# Mutating a minibinder against 2-hydroxy-3-oxopropionate reductase

The target is 2-hydroxy-3-oxopropionate reductase from Alphaproteobacteria.

Target sequence: MKSIGFVGLGAMGSVMAPLPVQAGFSVTGFDPAARLDDDTGVIMANQLVDLAGCDAIVLMLPDGNVVTKVATSLADAGFSGLIIDMSSSQPEGTIALGKQLADRGIRLIDAPVSGGRKKAALGTLMVMAGGDAGDLETAGKLLACFGAVAHVGPLAAGHAMKALNNYVSAAGLLASMQALATAQSFGIAPETFTKVINGSTGRNNTTEVKLEPFIISRRYDSGFFLRLMAKDVGIASELIKNAGFDAPITTALNEYLAVAVDQLGHDADHTGLYEMVNPATS

Starting binder: MKSKADKNKKPVNTEEWQEFVKKYLEDPEKYKEEFLEYLKGLNGNEVLAFLEMYPNSPSVTSEEYDALEDVLDEFEEYYDALLEEEEEDN

The two are predicted to dock like this:
């Protein structure tokens, strides 16, 4: 594996695509709207067909529908290598795509990431890889450019793991906000609440890294959109129900988040949910 | 798959594509039909995918996104009708 196509150069892709160049890969990027500077070492293609000769193609795209359309166009252009979907995609759609691509001699793995743009630029993301063991081994050096790689299961297990992780995180976010707001009515200072809960069994990602810098401060600038968190909770809800479990927590969370996205707006930070939980005017 | 509907259609070229998008966004009402005619000569699967990528672009305003979504909806309607004709011919 030496020549890499990279499709999707938005916020995450633009800082990820240069990293394999630094590891000695030949990287050719494609995006309909964005171009990378020549000093990144990424060669810019003007057509998807220009990527058909690559050994592997990384996709960093908005959703699984776009992933399917791009993968289909690459197959039509004669690509026959490995596709690595690093997008946040629906697990069932990924399974269906994998079957379609296999009929055309194309291998697919899913490798969604956890972490923000800063971690992406540093190559310190968590990469949750799913697929055939041989394909995951073949992609191993490439995926390691982006961060720590966990081989979590078969095809689509990476997307499932990411959605389930983000559901647990979102549930912890809402619960922590509600508990913080309630504690104030009993005279517990926000600093005391944060210290005590982080030394106790209630500690979670929100209590450890979000309460003080984004929620208590009301800065709401963590860099993760509320609408994207709501999307992941929706994916997790479908996974839980399709596995045959009741999903009362995800159902309540989905409903609450749908109202919040409508009230707070398209570009709201997920920590801005606190304005709905405990509005500043009180 | 929409492979038959895309027979003899051109792949998207990003230099050409960006010029047409820029022109359309300068005056969507004036340039909509010209932009649609350009899109109809292209691989429909690519057109749909690439228009759907713009909501995540930091260089596109809310008004520009609304204009692109309008053209996406109309192109999708055209493309679906093209696929229905293909099925009837088989």
């Amino acid at each position: 594996m030496k020549s890499i196509g990279f499709v999707g150069l938005g916020a995450m892709g633009s800082v990820m695509a240069p990293l394999p160049v630094q590891a000695g890969f030949s990287v050719t990027g494609f995006d309909p709207a964005a171009r990378l500077d020549d000093d990144t070492g990424v060669i810019m293609a003007n057509q998807l067909v220009d990527l058909a000769g690559c050994d592997a193609i990384v996709l960093m795209l908005p959703d699984g529908n776009v992933v399917t359309k791009v993968a289909t166009s690459l197959a039509d252009a004669g690509f026959s290598g490995l596709i690595i979907d690093m997008s946040s995609s629906q697990p069932e759609g990924t399974i269906a795509l994998g079957k379609q691509l296999a009929d055309r001699g194309i291998r697919l793995i899913d490798a969604p990431v956890s972490g923000g743009r800063k971690k992406a630029a540093l190559g310190t993301l968590m990469v949750m890889a799913g697929g055939d063991a041989g394909d995951l081994e073949t992609a191993g050096k490439l995926l390691a450019c982006f961060g720590a790689v966990a081989h979590v299961g078969p095809l689509a297990a990476g997307h499932a793991m990411k959605a389930l992780n983000n559901y647990v995180s979102a549930a912890g976010l809402l619960a922590s906000m509600q508990a913080l707001a309630t504690a104030q009515s009993f005279g517990i200072a926000p600093e005391t609440f944060t210290k005590v809960i982080n030394g106790s069994t209630g500690r979670n990602n929100t209590t450890e890294v979000k309460l003080e810098p984004f929620i208590i401060s009301r800065r709401y600038d963590s860099g993760f959109f509320l609408r994207l968190m709501a999307k992941d909770v929706g994916i997790a809800s479908e996974l839980i129900k399709n596995a045959g479990f009741d999903a009362p927590i995800t159902t309540a969370l989905n409903e609450y988040l749908a109202v919040a996205v409508d009230q707070l707006g398209h570009d709201a930070d997920h920590t801005g949910l606190y304005e709905m939980v405990n509005p500043a005017t009180s | 798959m929409k492979s038959k509907a895309d027979k003899n259609k051109k792949p998207v070229n990003t230099e050409e594509w960006q010029e047409f998008v820029k022109k359309y966004l300068e005056d969507p009402e004036k340039y909509k039909e010209e932009f649609l005619e350009y899109l109809k000569g292209l691989n429909g699967n690519e057109v749909l995918a690439f228009l759907e990528m713009y909501p995540n672009s930091p260089s596109v305003t809310s008004e520009e996104y609304d204009a692109l979504e309008d053209v996406l909806d109309e192109f999708e309607e055209y493309y679906d009708a093209l696929l229905e004709e293909e099925e009837e011919d088989n």

All structures and binding outcomes here are computed predictions, not measurements.

## Helix 3 and the patch around target P32

The first design mutates the starting binder, our incumbent (the best so far), with P11S, Q18I, F50K and M53F. P11 touches target Q47, and Q18 hydrogen-bonds to target P32's backbone. F50 lies against target F30, P32 and L48, and M53 against target P32, L61, P62 and V66. How does this design stack up?

Result: Far behind in predicted binding, with no reliable placement on the target. Putting a charged lysine into a greasy patch is one plausible cause.

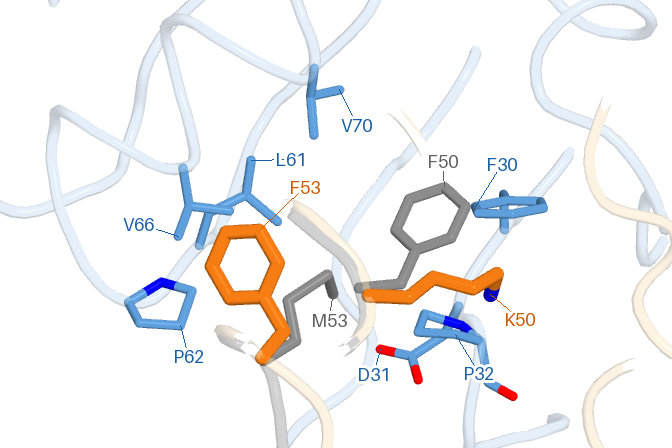
M53F and F50K overlaid on the incumbent's pose near target F30, P32, L61 and V66, with old side chains gray, new ones orange and target residues blue. Each close-up shows one of several predicted models, with close polar atoms joined by dashes; the discussion ignores those that don't recur across predictions.

Next come E46D, F50A and Y54F. E46 rests on target L48, F50 on the F30 patch, and Y54 on target A33. Keep or drop?

Result: Drop it; predicted binding suffers badly. D46 hydrogen-bonds to target S73 and F54 still meets A33, but A50 reaches only P32. Losing the ring's cover of target F30 and L48 probably hurts.

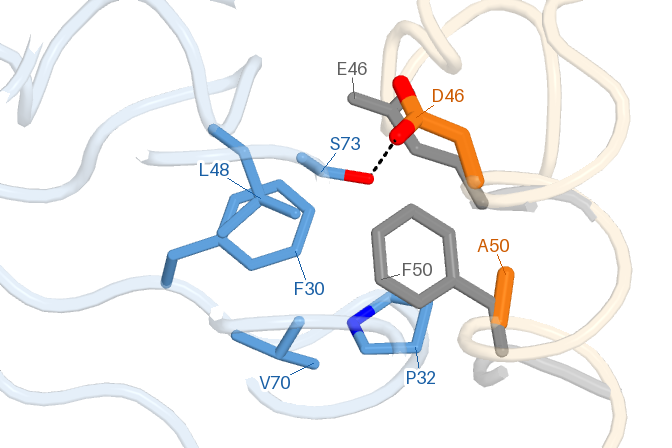
F50A and E46D with target F30, P32, L48 and S73.

Now try N43H, L48E and E52W. N43 grazes target S73, and binder L48 leans on target K69. E52 touches target V66 and salt-bridges K69, but sits near the like-charged D63. Is this an improvement?

Result: No, it is predicted to be on par. H43 makes no lasting contact, W52 keeps V66, and E48 takes over the salt bridge to K69. That handover may offset the change at 52.

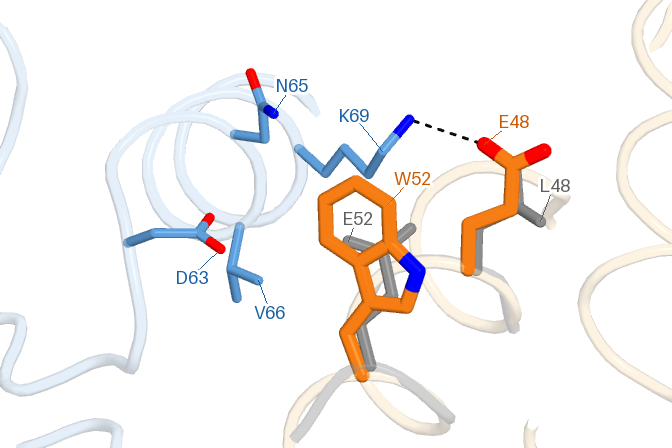
E52W and L48E with target D63, V66 and K69.

Another design combines N13H, N45D, L48D and A49Q. N13 skims target N46 and Q47. Binder N45, L48 and A49 all contact target K69, with N45 also hydrogen-bonding to its backbone. True or false: it binds about as well as the incumbent?

Result: False; it is predicted to bind far worse, and its position is uncertain. Acids near a lysine sound attractive, but these polar replacements may spoil contact with the lysine's hydrocarbon stem.

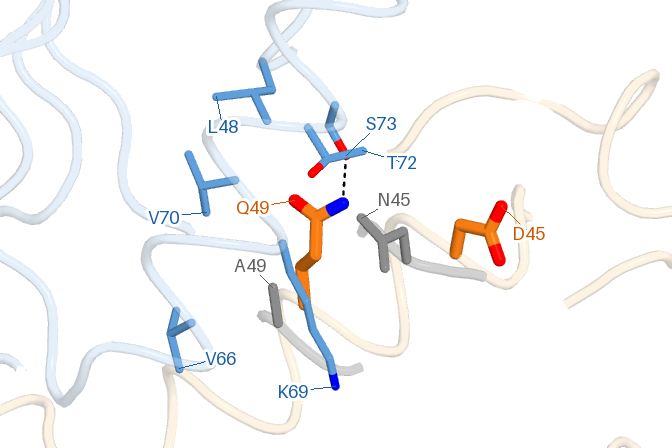
A49Q and N45D with target V66, K69, V70 and S73.

## The loop before helix 1 and the face of helix 3

Consider P11T, V12I, E15D and A49V. P11 meets target Q47, V12 brushes target N46 and Q47, E15 rests on N46, and A49 on target K69. How does it compare?

Result: Behind the incumbent in predicted binding. Binder V49 adds target V70, but D15 only grazes target R35 and N46. Binder T14 loses target F30 and W17 loses P32, so a loosened helix 1 may be responsible.

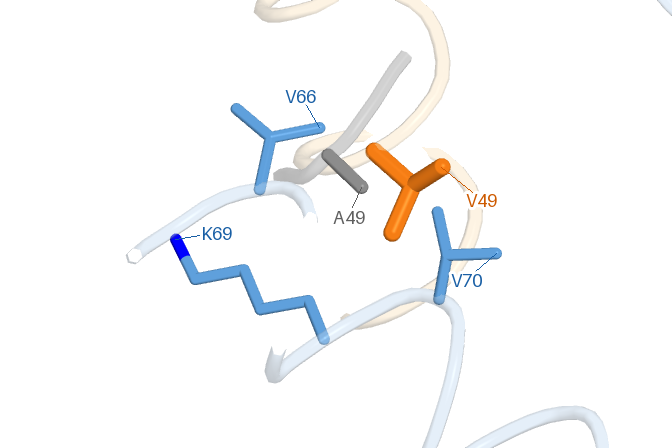
A49V with target V66, K69 and V70.

Next are N13D, N45Q, E46K and Y54E. The old residues respectively skim target N46 and Q47, hydrogen-bond to K69's backbone, touch L48 and touch A33. Would you keep it?

Result: Drop it; predicted binding falls sharply, and no trustworthy pose emerges. Reversing the charge at 46 and replacing a ring with an acid at 54 are both suspects.

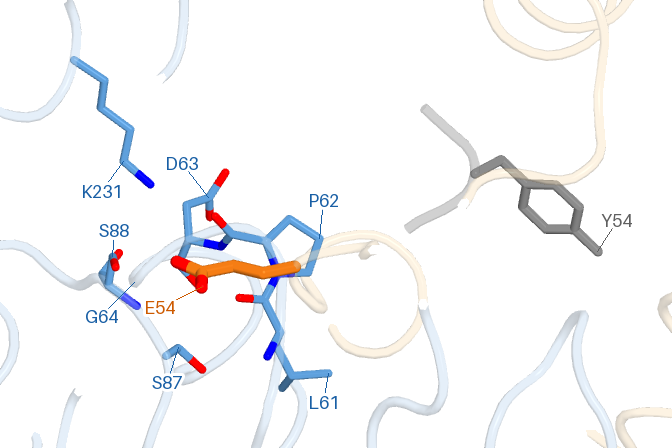
Y54E overlaid on the incumbent's pose, with target L61, P62 and D63.

Take P11F, E15Y, F50L and N56L. P11 and E15 touch target Q47 and N46 respectively, F50 spans target F30, P32 and L48, and N56 meets target P62. An improvement?

Result: No, a large predicted step backward. F11 moves to target V49, D76 and A77, while Y15 and L56 keep their partners. L50 misses target L48, suggesting that hydrophobicity alone cannot replace phenylalanine's fit.

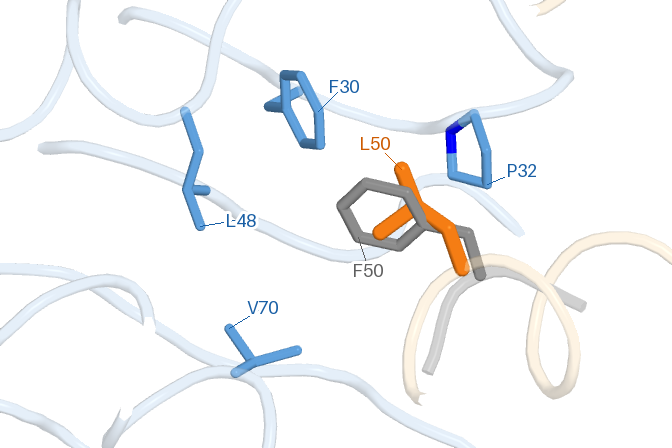
F50L with target F30, P32, L48 and V70.

Now E46A, F50L, E52I and Y54T arrive together. E46 and F50 share target L48, E52 pairs with target K69, and Y54 covers target A33. True or false: binding stays about equal?

Result: False; predicted binding is much worse, without a dependable pose. Shrinking several side chains while removing a salt bridge may leave helix 3 too little grip.

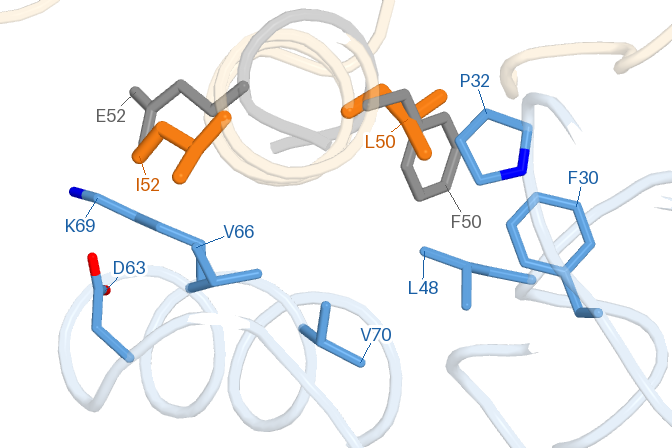
F50L and E52I with target F30, P32, L48, V66 and K69.

Try V12P, N13D, E46A and E52Y. V12 and N13 brush target N46 and Q47, E46 touches target L48, and E52 meets target V66 and K69. Where does it stand?

Result: Far behind, by prediction. Y52 touches V66 and K69 without a salt bridge, A46 gives up target L48, and binder T14 loses target F30. Since tryptophan at 52 was tolerated alongside E48, ring size alone is an unlikely explanation.

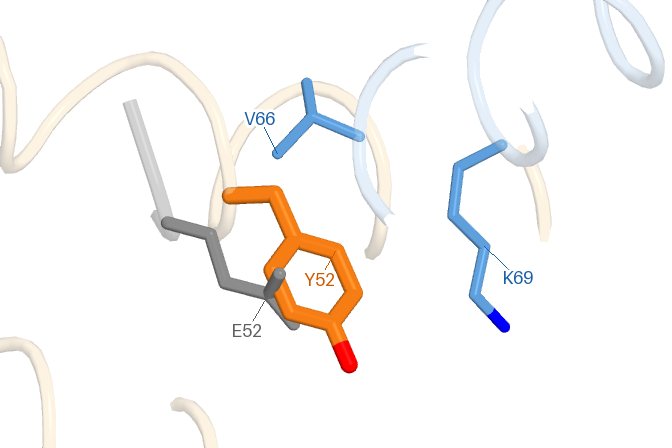
E52Y with target V66 and K69.

The next design has P11I, A49N and E52S. P11 contacts target Q47, A49 contacts target K69, and E52 contacts both V66 and K69. Keep or drop?

Result: Drop it; predicted binding is much poorer, with no clear docking position. Asparagine and serine probably offer little to the nonpolar surface around target V66 and V70.

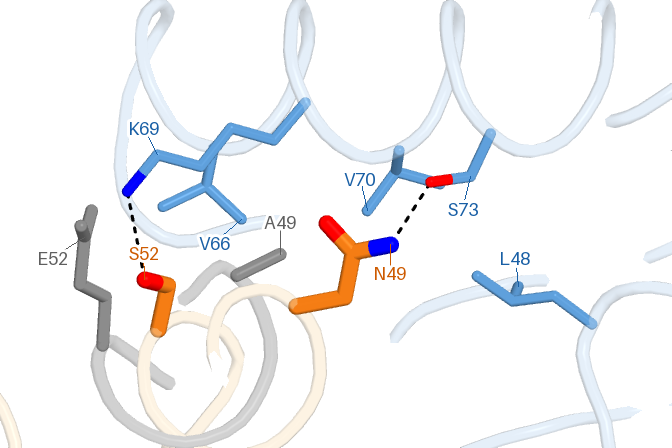
A49N and E52S with target V66, K69 and V70.

## Around target F30 and N46

Here are N13D, T14N, L48I and M53I. N13 grazes target N46, while T14 hydrogen-bonds to it and touches target F30. Binder L48 meets target K69, and M53 lies among target P32, L61, P62 and V66. Is this an improvement?

Result: No, predicted binding is on par. Both isoleucines preserve their contacts, D13 hydrogen-bonds to N46, and N14 adds a bond to target D31's backbone. Losing binder E52's salt bridge and N45's hydrogen bond, both to K69, may cancel those gains.

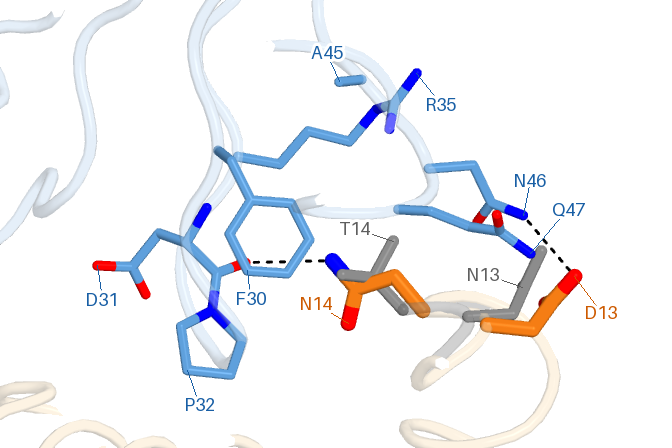
T14N and N13D with target F30, D31, N46 and Q47.

Next come M1N, P11V, F50L and Y54Q. M1 has no stable partner, P11 touches target Q47, F50 covers the F30 patch, and Y54 meets target A33. True or false: this binds about as well as the incumbent?

Result: False; it is predicted to bind far worse and cannot be placed reliably. Removing both aromatic rings probably weakens the packing around target P32.

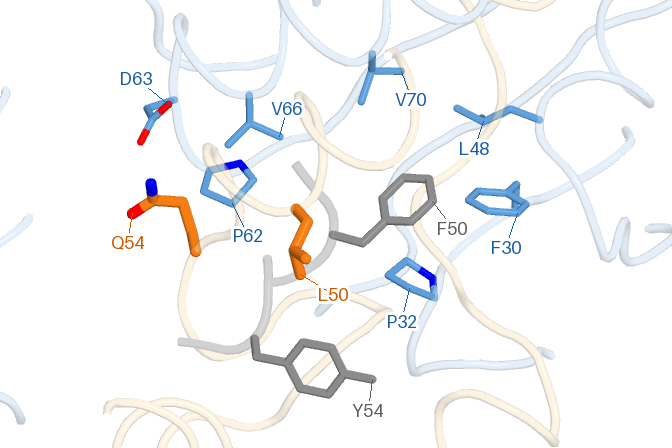
F50L and Y54Q overlaid on the incumbent's pose, with target F30, P32 and L48.

Consider N13H, A49R, F50Y and E52D. N13 skims target N46 and Q47, A49 and E52 contact target K69, and F50 sits against target F30, P32 and L48. How does it stack up?

Result: Far behind in the prediction, with its pose unresolved. Arginine may be repelled by K69, and tyrosine may bury a hydroxyl among nonpolar groups.

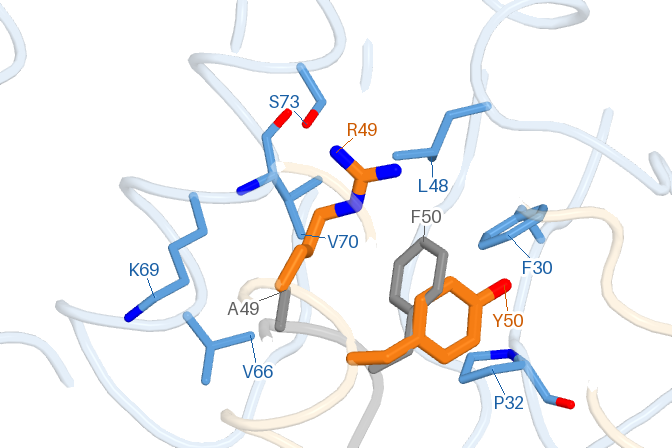
F50Y and A49R overlaid on the incumbent's pose, with target F30, P32, L48 and K69.

Now try S3P, T14V, W17F and N45L. S3 has no steady partner, T14 touches target F30 and hydrogen-bonds to N46, W17 rests on target P32, and N45 bonds to target K69's backbone. Keep or drop?

Result: Keep it; predicted binding improves, making this the new incumbent with all four mutations. V14 retains F30 and the backbone bond to N46 while adding P32. F17 stays on P32, and L45 reaches target T72. Binder Q18 gains a bond to target A33's backbone, and E46 one to S73. Better nonpolar packing is a likely reason, though no single mutation can be credited.

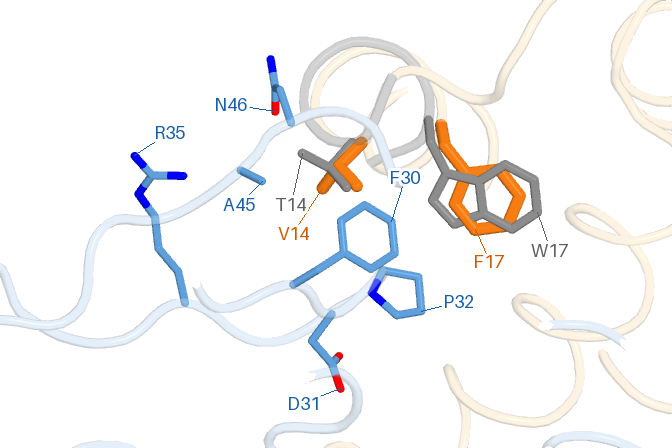
T14V and W17F with target F30, P32 and N46.

## The rim of the interface

Onto that incumbent go N13D, P58E and S59K. N13 lightly touches target N46 and Q47, while P58 and S59 make no lasting contact. An improvement?

Result: Yes, a predicted improvement, and all three mutations carry forward. D13 hydrogen-bonds to target N46, as do the backbones of binder V14 and E15. E58 grazes target A33, K59 stays free, and binder S57 gains a bond to target D31. These bonds may explain the gain, but N13D also appeared in level and much poorer designs, so context matters.

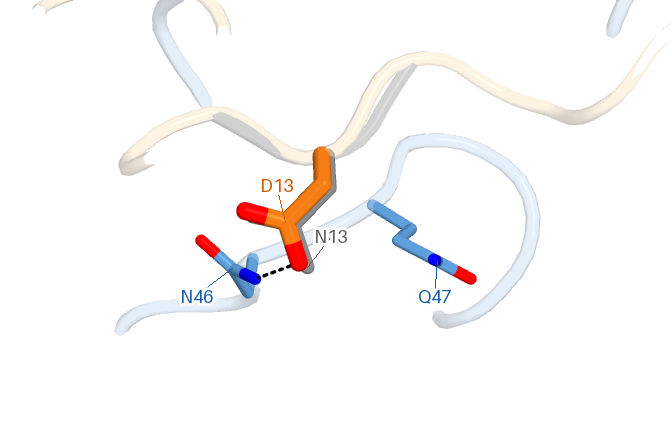
N13D with target N46 and Q47.

Next are N8D, A49I and S62E. N8 and S62 have no steady partners, and A49 now only brushes target V66, K69 and V70. True or false: binding is about equal?

Result: True, in the prediction, so the incumbent stays. I49 settles against K69 and V70, and binder E52 regains its salt bridge. However, binder F17 and Q18 lose their packing against target P32, which may offset this.

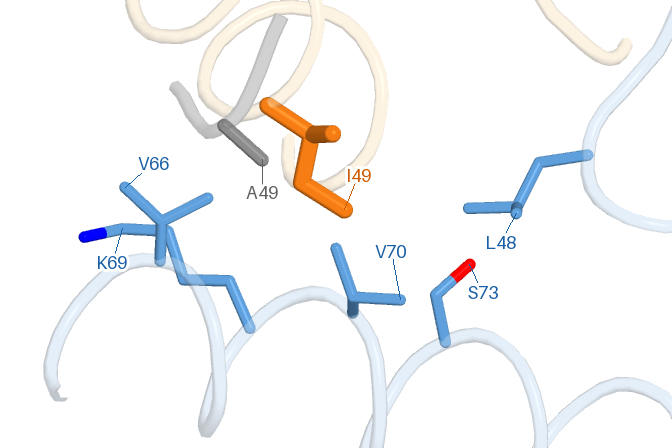
A49I with target V66, K69 and V70.

Take D13L, L42V, A49I and N56Y. D13 hydrogen-bonds to target N46, L42 has no stable partner, A49 skims target V66, K69 and V70, and N56 touches target P62. How does it compare?

Result: Roughly level in predicted binding, so it is not adopted. L13 meets target Q47, I49 meets K69 and V70, and Y56 adds R227. The extra packing seems balanced by losses, including the hydrogen bonds from binder positions 13 and 46.

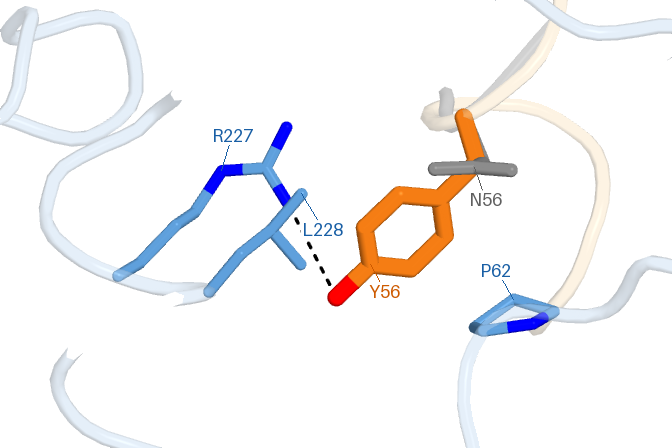
N56Y with target P62, R227 and L228.

## What this target wants

The best design overall carries S3P, N13D, T14V, W17F, N45L, P58E and S59K.

Final binder: MKPKADKNKKPVDVEEFQEFVKKYLEDPEKYKEEFLEYLKGLNGLEVLAFLEMYPNSEKVTSEEYDALEDVLDEFEEYYDALLEEEEEDN

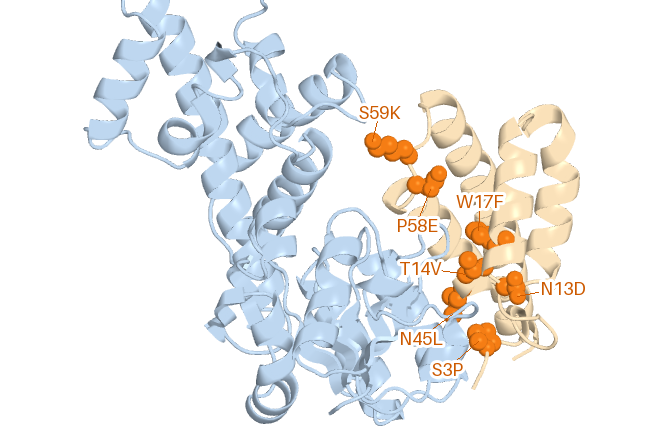
The final complex, with the target pale blue, the binder pale orange and side chains that differ from the start as orange spheres.

The predictions favor a nonpolar core around target F30 and P32, supplied by binder V14, F17, F50 and M53, with Y54 on target A33. Every design replacing F50 or Y54 fares far worse, though always with other mutations present. Position 53 appears to accept isoleucine too.

Along target K69 and T72, the predictions favor leucine at binder 45 and alanine or isoleucine at 49. Position 48 tolerates leucine, isoleucine or, paired with W52, glutamate. Around the core, they favor hydrogen bonds: binder D13 and the backbone of 14 and 15 to target N46, Q18 to the backbone of P32 and A33, E46 to S73, and S57 to D31.

The designs with poorer predicted binding suggest avoiding polar or charged residues at binder 49 and 50, smaller side chains at 50 and 54, and replacement of P11 or E46. Because mutations always come in groups, these are tendencies rather than isolated effects.